# Side-chain replacements in a nanobody against a bacterial glutaredoxin

Target, bacterial glutaredoxin: MKIQIYTTQICPFCTAAKQLLSSKALPFDEIKVDNNPNLRAEMERLSGQYTVPQIWVSGSHVGGYTDLVECDRSGRLDAMLDD

Starting nanobody (both chains are numbered sequentially): QVQLVESGGGPVEAGGSLRLSCAASGRTASGLQMAWFRQAPGKEREFLSVLVWRIDVYSIADSVKGRFTMSRDPAKITVYLQMNGLKPEDTAVYYCAAGWGDDSDFSGDEKYVDDWGQGTQVTVSS

The predicted pose of the binder on its target:
Amino acid sequence: MKIQIYTTQICPFCTAAKQLLSSKALPFDEIKVDNNPNLRAEMERLSGQYTVPQIWVSGSHVGGYTDLVECDRSGRLDAMLDD
Amino acid sequence: QVQLVESGGGPVEAGGSLRLSCAASGRTASGLQMAWFRQAPGKEREFLSVLVWRIDVYSIADSVKGRFTMSRDPAKITVYLQMNGLKPEDTAVYYCAAGWGDDSDFSGDEKYVDDWGQGTQVTVSS
């Protein structure tokens, strides 16, 4: 899918990010990093951030929940999905 | 520091419902996260749920998912734990907790709790 989100099981910001994507009918791949230090390290390598959520859209790193909200509000999210 | 007062505990029959409340005072809600924990006799304290005040979104532990939900009253700094389908295994002291920040570090980890309530007893009879 065009959207990937790294999450943990206990993460209200992850829940909120997924709710935002679902409210726009946008499918996504969820990558859970709970108890998986290799996946968490990979997320950190790719994003530069250790915290969840971390979101990619069409191969570009958007950031976390706050970044996704701003990306959506500005119209950039829809633009990124159009390529 | 914030002062936390839980209420709504008590005896309930198996299959019944209770709603716990936790009122917070002493600080503004900026950066506030509020959580529920419980501790059954002879067991370690168990994380149940956490709500991020700013966005009104919560996460809940798998052990109670589908039976417990968390919510807030935006008119006052109060959170609720709605407990449905109660089982004798839910018998515990339920604690409200508060912490600060807008990242995921607080959720589930007691070391990031800044303030605890006194606890409220829930007793589920068979």
């Amino acid at each position: 899918m065009k959207i990937q989100i790294y999450t943990t099981q206990i993460c209200p910001f992850c829940t909120a990010a997924k709710q935002l994507l679902s409210s726009k009918a946008l499918p996504f791949d969820e990558i859970k990093v709970d108890n998986n230090p290799n996946l968490r390290a990979e997320m950190e390598r790719l994003s530069g951030q250790y915290t969840v959520p971390q979101i990619w859209v069409s191969g570009s790193h958007v950031g976390g929940y706050t970044d996704l909200v701003e990306c959506d509000r500005s119209g950039r999210l829809d633009a990124m999905l159009d390529d | 520091q914030v002062q936390l007062v839980e209420s709504g505990g008590g005896p309930v029959e198996a299959g019944g419902s209770l709603r716990l409340s936790c009122a917070a005072s002493g600080r503004t809600a900026s950066g506030l996260q509020m959580a529920w924990f419980r501790q059954a006799p002879g067991k370690e304290r168990e994380f149940l749920s956490v709500l991020v005040w700013r966005i009104d979104v919560y996460s809940i532990a798998d052990s109670v998912k589908g039976r417990f939900t968390m919510s807030r009253d935006p008119a006052k700094i109060t959170v609720y734990l709605q407990m449905n389908g109660l089982k004798p295994e839910d018998t515990a002291v339920y604690y409200c907790a508060a912490g600060w920040g807008d990242d995921s570090d607080f959720s589930g980890d007691e070391k990031y709790v800044d303030d605890w309530g006194q606890g409220t007893q829930v007793t589920v009879s068979s």

All structures and outcomes described here are predicted by computation, and none has been measured in the laboratory.

## Step 1: V50F and D103Y

Replacing V50 in CDR2 with phenylalanine and D103 in CDR3 with tyrosine has a strongly negative predicted effect. In the starting design, V50 rests against target P12 and D103 grazes target F13, whereas the variant cannot be placed reliably. Either ring may crowd the interface. The starting design remains the reference, the best design so far.

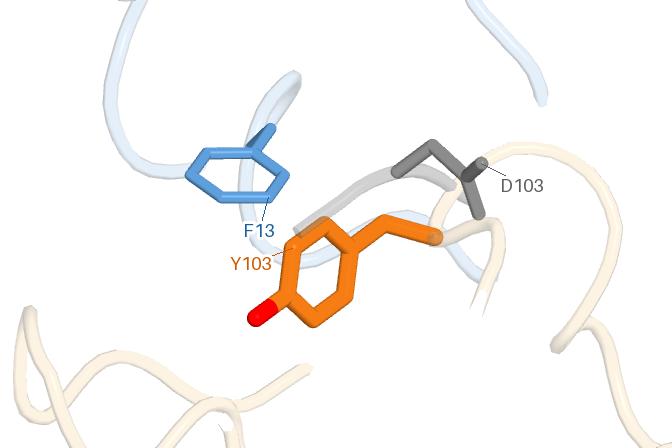
D103Y beside target F13, with the old side chain in gray, the new one in orange and target residues in blue. Here and below, any dashes link polar atoms that lie close in one sampled model; the discussion ignores those that don't recur across predictions.

## Step 2: V57I and W100Y

The predicted effect of V57I in CDR2 with W100Y in CDR3 is neutral. Isoleucine, a carbon larger than valine, covers the same target helix residues, P12, T15 and A16, while neither aromatic residue at position 100 holds a stable contact. The pair is not retained.

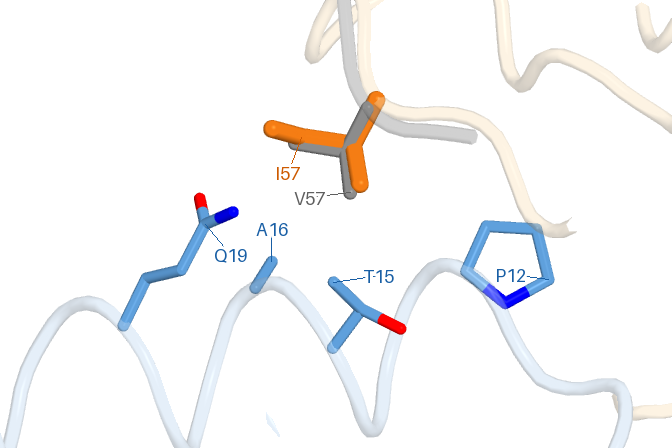
V57I with target P12, T15, A16 and Q19.

## Step 3: V57I and G108P

When V57I is paired with G108P in CDR3, the predicted effect is positive, and the variant becomes the reference. I57 keeps the valine's contacts, and proline gives up the glycine's faint touch on target I10. Elsewhere, binder S59 gains a hydrogen bond to the target Q9 backbone and packing on C11, binder A61 meets target I10, and binder D62 loses its hydrogen bond to Q9. Proline may help by stiffening CDR3, although it is not tested alone.

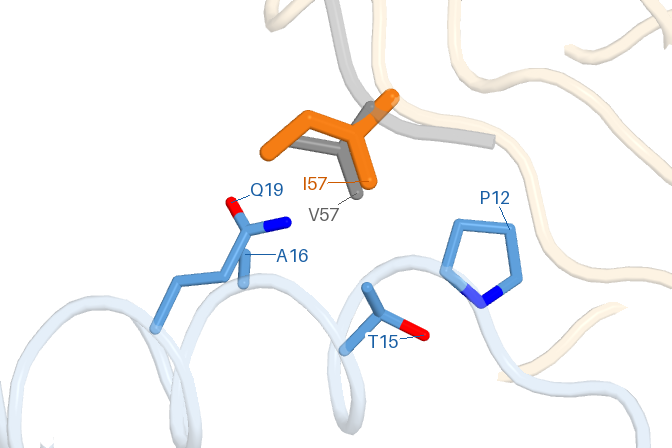
V57I against target P12, T15, A16 and Q19.

## Step 4: V50L and G101R

Together, V50L and G101R leave the prediction essentially unchanged. Leucine lies against target P12 as valine does, and CDR3 position 101 forms no lasting contact before or after. Position 50 appears to tolerate a somewhat larger aliphatic group, but neither replacement is kept.

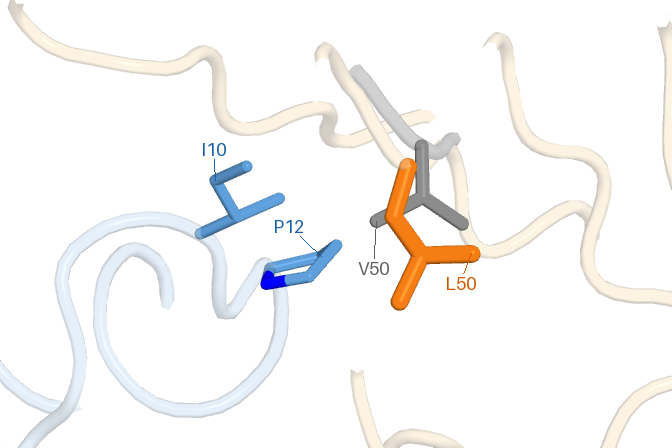
V50L near target I10 and P12.

## Step 5: Q33M and D105P

Q33M in CDR1 and D105P in CDR3 have a large negative predicted effect. In the reference, Q33 brushes target F13 and D105 lies against target V52; the variant has no dependable binding geometry. Proline removes a charge and restricts the backbone, which could distort CDR3, but the methionine may also contribute.

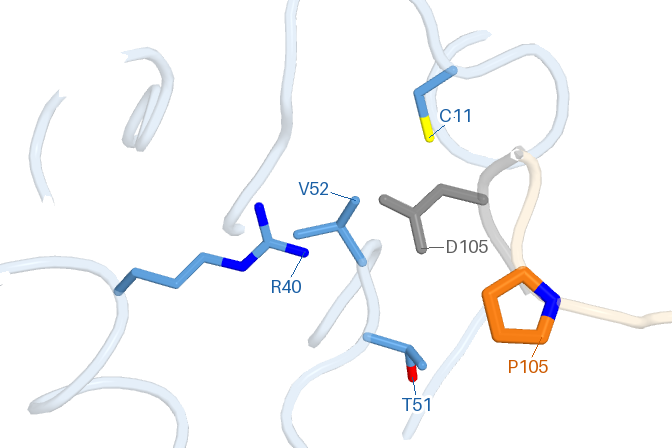
D105P with target C11, R40, T51 and V52.

## Step 6: S59R and S104N

For S59R in CDR2 with S104N in CDR3, the predicted effect is negative. Arginine retains the serine's packing on target I10, C11 and P12 and its bond to the Q9 backbone, but loses the hydrogen bond to the C11 backbone. Binder A61 and D62 also lose their hold on target I10 and Q9, respectively. N104 skims more target surface than serine without settling on it. A small hydroxyl side chain probably fits best at position 59, so close to the target's main chain.

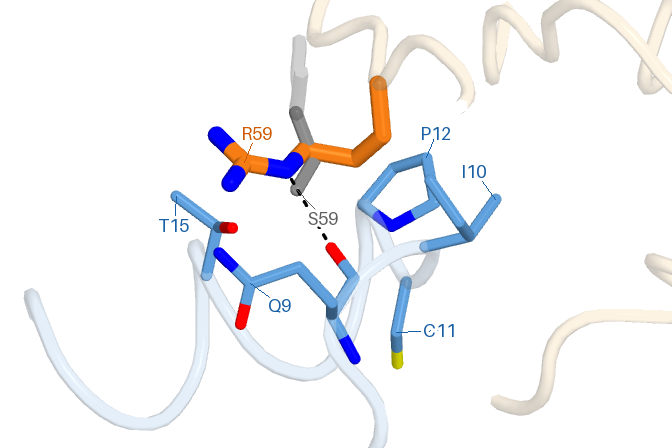
S59R alongside target Q9, I10, C11, P12 and T15.

## Step 7: R54E and I57T

The CDR2 replacements R54E and I57T give a negative predicted effect. Glutamate loses the arginine's light contacts with target F13 and T66, and the smaller, more polar threonine keeps target P12 and T15 but not A16. Binder P108 now reaches target I10, but the contacts gained in step 3 disappear. Reduced cover of the target helix is one plausible cause.

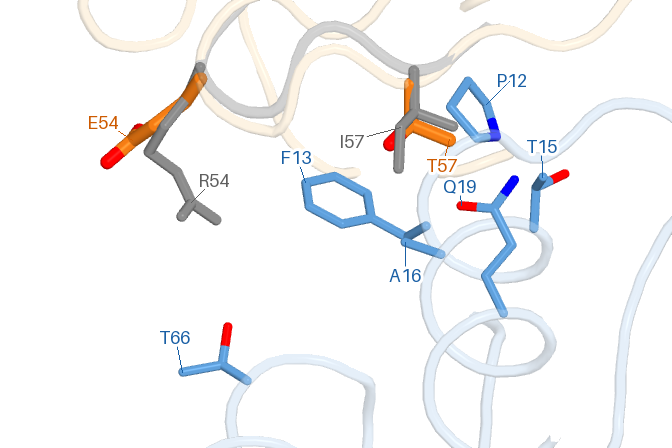
I57T and R54E with target P12, F13, T15, A16, Q19 and T66.

## Step 8: S59Y and D103S

A strongly negative predicted effect follows from S59Y with D103S. In the reference, S59 hydrogen-bonds to the backbone of target Q9 and C11, and D103 to target T66. The variant yields no trustworthy complex. Tyrosine may be too bulky at position 59, and serine too short to stand in for the aspartate.

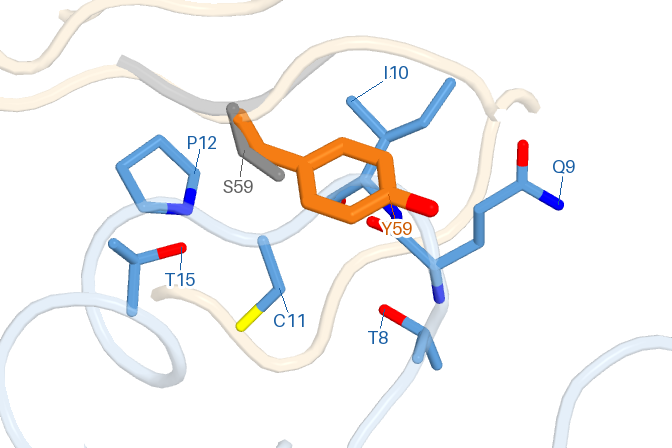
S59Y, with the variant laid onto the earlier design's pose, beside target T8, Q9, I10, C11, P12 and T15.

## Step 9: F106Y and S107Y

Introducing F106Y and S107Y into CDR3 has a positive predicted effect, and both are carried forward. Position 106 stays out of steady contact, while Y107 just reaches target I10, which the serine does not in the reference. Binder I55 gains packing on target P12, although S59 and A61 lose the contacts gained in step 3. These small shifts do not clearly explain the improvement.

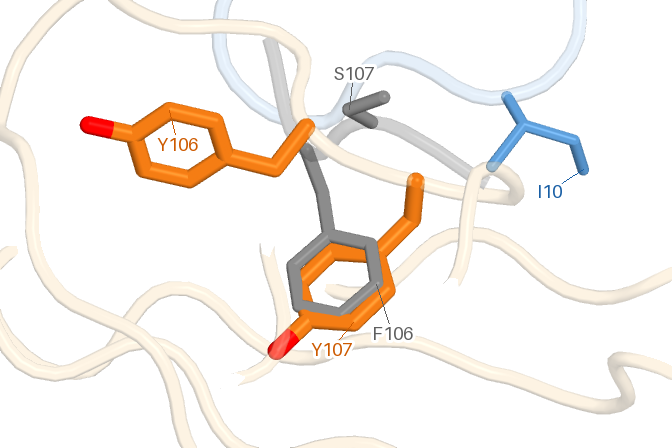
S107Y and F106Y with target I10.

## Step 10: R54E and D102S

With R54E and the CDR3 replacement D102S, the predicted effect is negative. R54 lightly touches target F13, Y65 and T66, whereas glutamate engages none of them, and binder I55 slips off target P12. Position 102 grazes F13 with either side chain. The contact changes point toward the shorter, oppositely charged residue at 54, without isolating it.

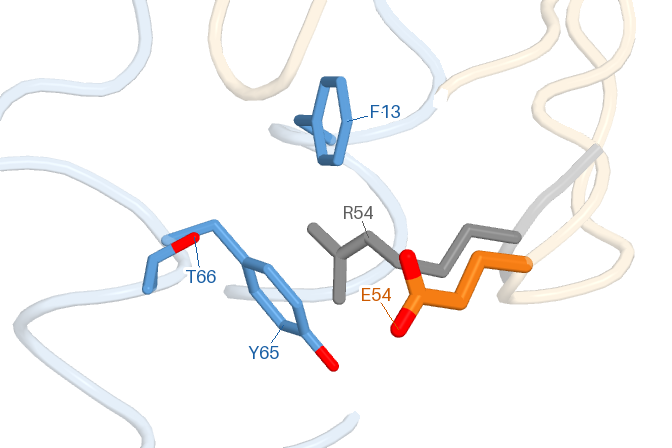
R54E near target F13, Y65 and T66.

## Step 11: Y58V and D102Y

Y58V in CDR2, combined with D102Y, also has a negative predicted effect. Valine loses the tyrosine's marginal contact with target P12, while Y102 only skims target F13, as aspartate does, and T66. The new ring thus adds no firm packing, though the contacts leave the decline largely unexplained.

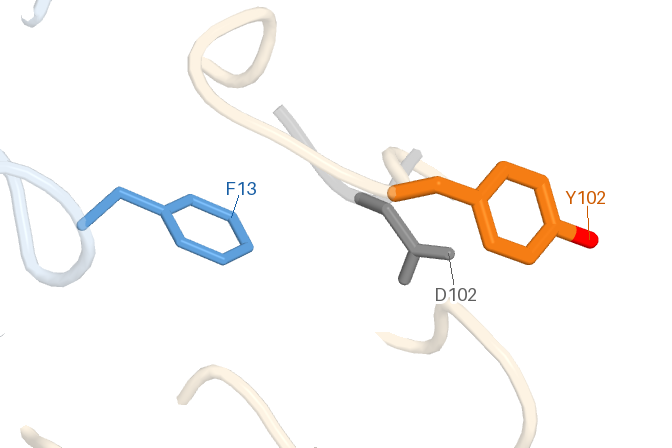
D102Y beside target F13.

## Step 12: Q33Y and W100Y

The predicted effect of Q33Y with W100Y is positive, making this variant the reference. Neither tyrosine steadily contacts the target, and the glutamine's slight touch on target F13 is lost. However, binder S104 now packs against target C11. The benefit may be indirect, arising from how the loops are supported. Since W100Y is part of a neutral pair in step 2, Q33Y is a candidate, but the backgrounds differ.

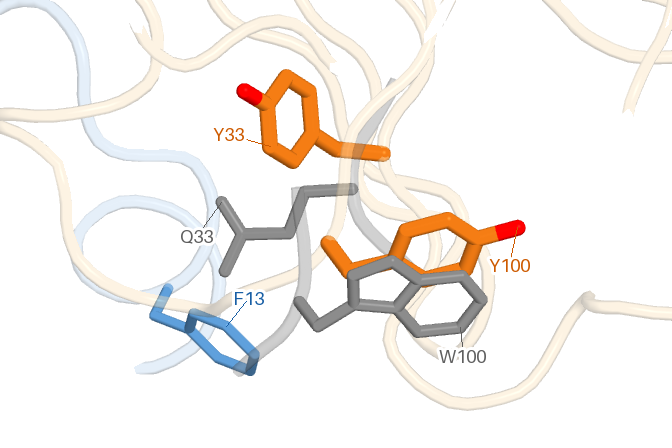
Q33Y and W100Y with target F13.

## Step 13: D102S and Y112G

Making D102S and Y112G in CDR3 has a severely negative predicted effect, leaving no credible placement on the target. In the current reference D102 packs against target F13, while Y112 has no stable target contact. Exchanging that ring for flexible glycine may remove internal support for the loop, compounding any loss at F13.

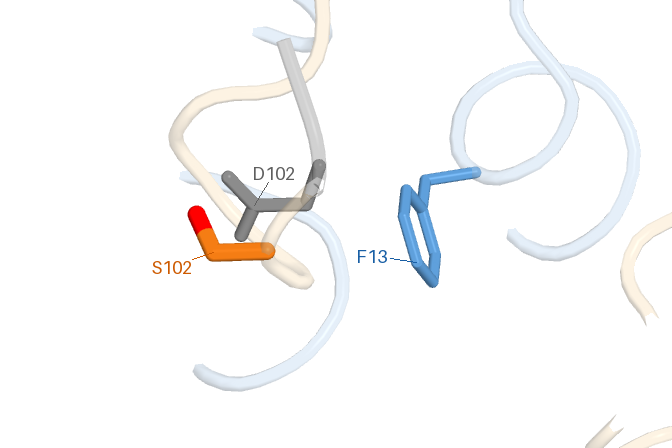
D102S next to target F13.

## Step 14: I57A and S104L

For I57A with S104L, the prediction shows a negative effect. Alanine retains target A16 but no longer covers P12 and T15, and leucine loses the serine's contact with target C11. Binder R54 loses its bond to target T66, and D102 its packing on F13. A new backbone hydrogen bond from binder Y58 to target T15 and packing of binder D62 on target Q9 apparently do not compensate. As with threonine, a smaller residue at 57 covers less of the helix.

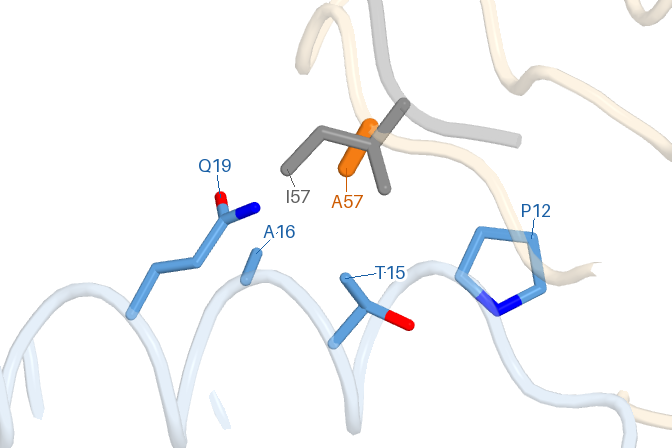
I57A facing target P12, T15, A16 and Q19.

## Step 15: R54E and Y58F

R54E alongside Y58F produces a large negative predicted effect. Here R54 packs on target F13 and hydrogen-bonds to T66, and glutamate does neither. F58 loses the tyrosine's faint contact with target P12. CDR3 appears to shift: D103 gains a backbone hydrogen bond to target T51 and D105 meets target V52, while D102 and S104 lose their packing on target F13 and C11.

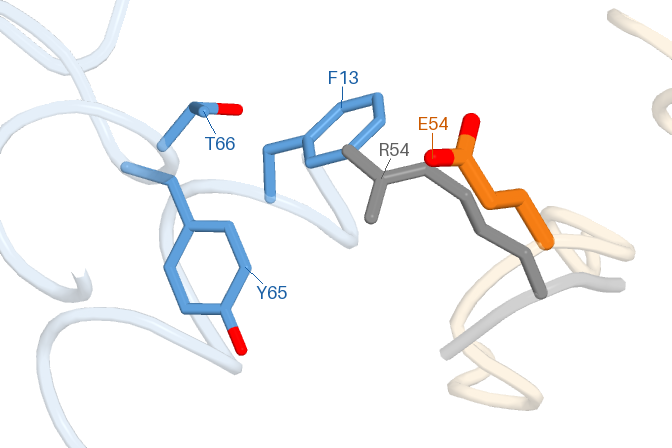
R54E with target F13, Y65 and T66.

## Step 16: R54H and D103T

The predicted effect is strongly negative for R54H with D103T. Histidine preserves packing on target F13 but not the hydrogen bond to T66. Position 103 exchanges light contact with target Y50 and T51 for light contact with F13 and T51, and binder I55 and D102 lose packing on target P12 and F13, respectively. Touching F13 from position 54 is seemingly insufficient, though the lost aspartate may matter as much.

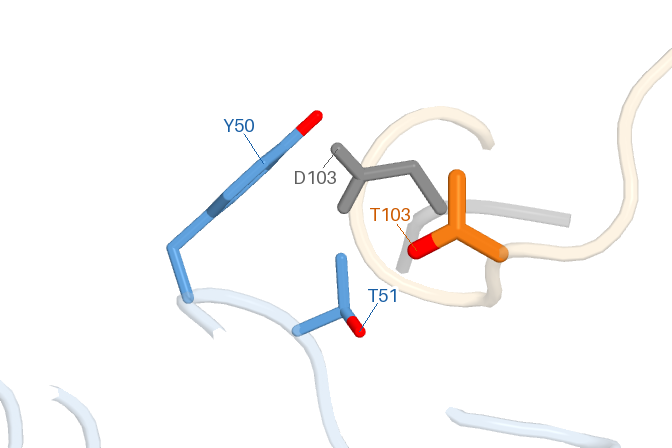
D103T near target Y50 and T51.

## Step 17: R54E and D102P

Combining R54E with D102P gives a negative predicted effect. Glutamate again abandons target F13 and T66, and proline only grazes F13 where aspartate packs against it. Both replacements loosen contact with the same aromatic ring, which probably accounts for the decline.

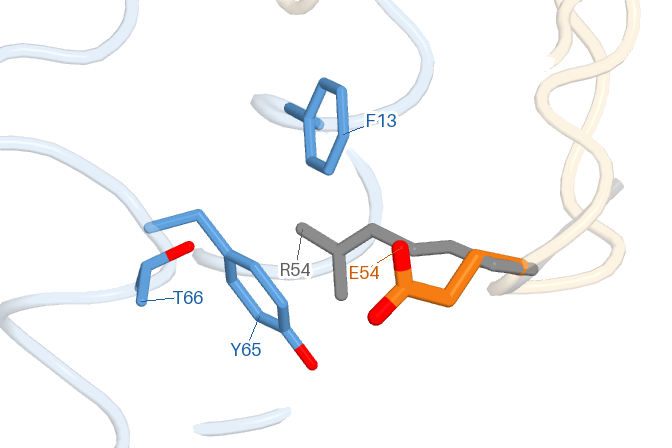
R54E beside target F13, Y65 and T66.

## The resulting design

The best design is that of step 12, carrying Q33Y, W100Y, F106Y, S107Y, V57I and G108P. It is predicted to be far better than the start, with moderate confidence in its modelled interface.

Final sequence: QVQLVESGGGPVEAGGSLRLSCAASGRTASGLYMAWFRQAPGKEREFLSVLVWRIDIYSIADSVKGRFTMSRDPAKITVYLQMNGLKPEDTAVYYCAAGYGDDSDYYPDEKYVDDWGQGTQVTVSS

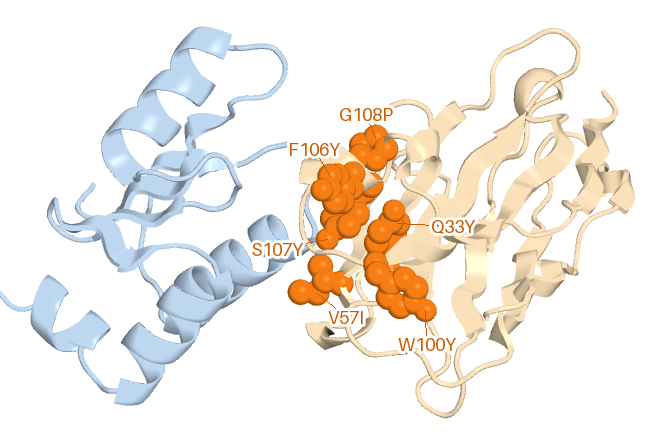
The whole final complex, with the target in pale blue, the binder in pale orange and side chains that differ from the start as orange spheres.

## What this target wants from a binder

The predictions favor nonpolar cover of target I10, P12 and F13. Binder F47 and P108 lie on I10, and V50, V52, I55 and Y107 surround P12, with V52 and I55 also reaching F13. Position 57 suits isoleucine or valine, which span target P12, T15 and A16.

Around this patch, the predictions favor keeping particular polar residues. Binder S59 is small enough to bond to the target C11 backbone, and R54 is long enough to lie on F13 while bonding to T66. Binder D102 and S104 pack on target F13 and C11, D62 bonds to target Q9, and D105 forms a salt bridge with target R40.

Changes to avoid include bulk at 59 or 104, smaller residues at 57, and loss of R54, Y58, D102 or D103. Phenylalanine at 50, proline at 105 and glycine at 112 are also suspect. Because every replacement is tested in a pair, these individual preferences remain inferences.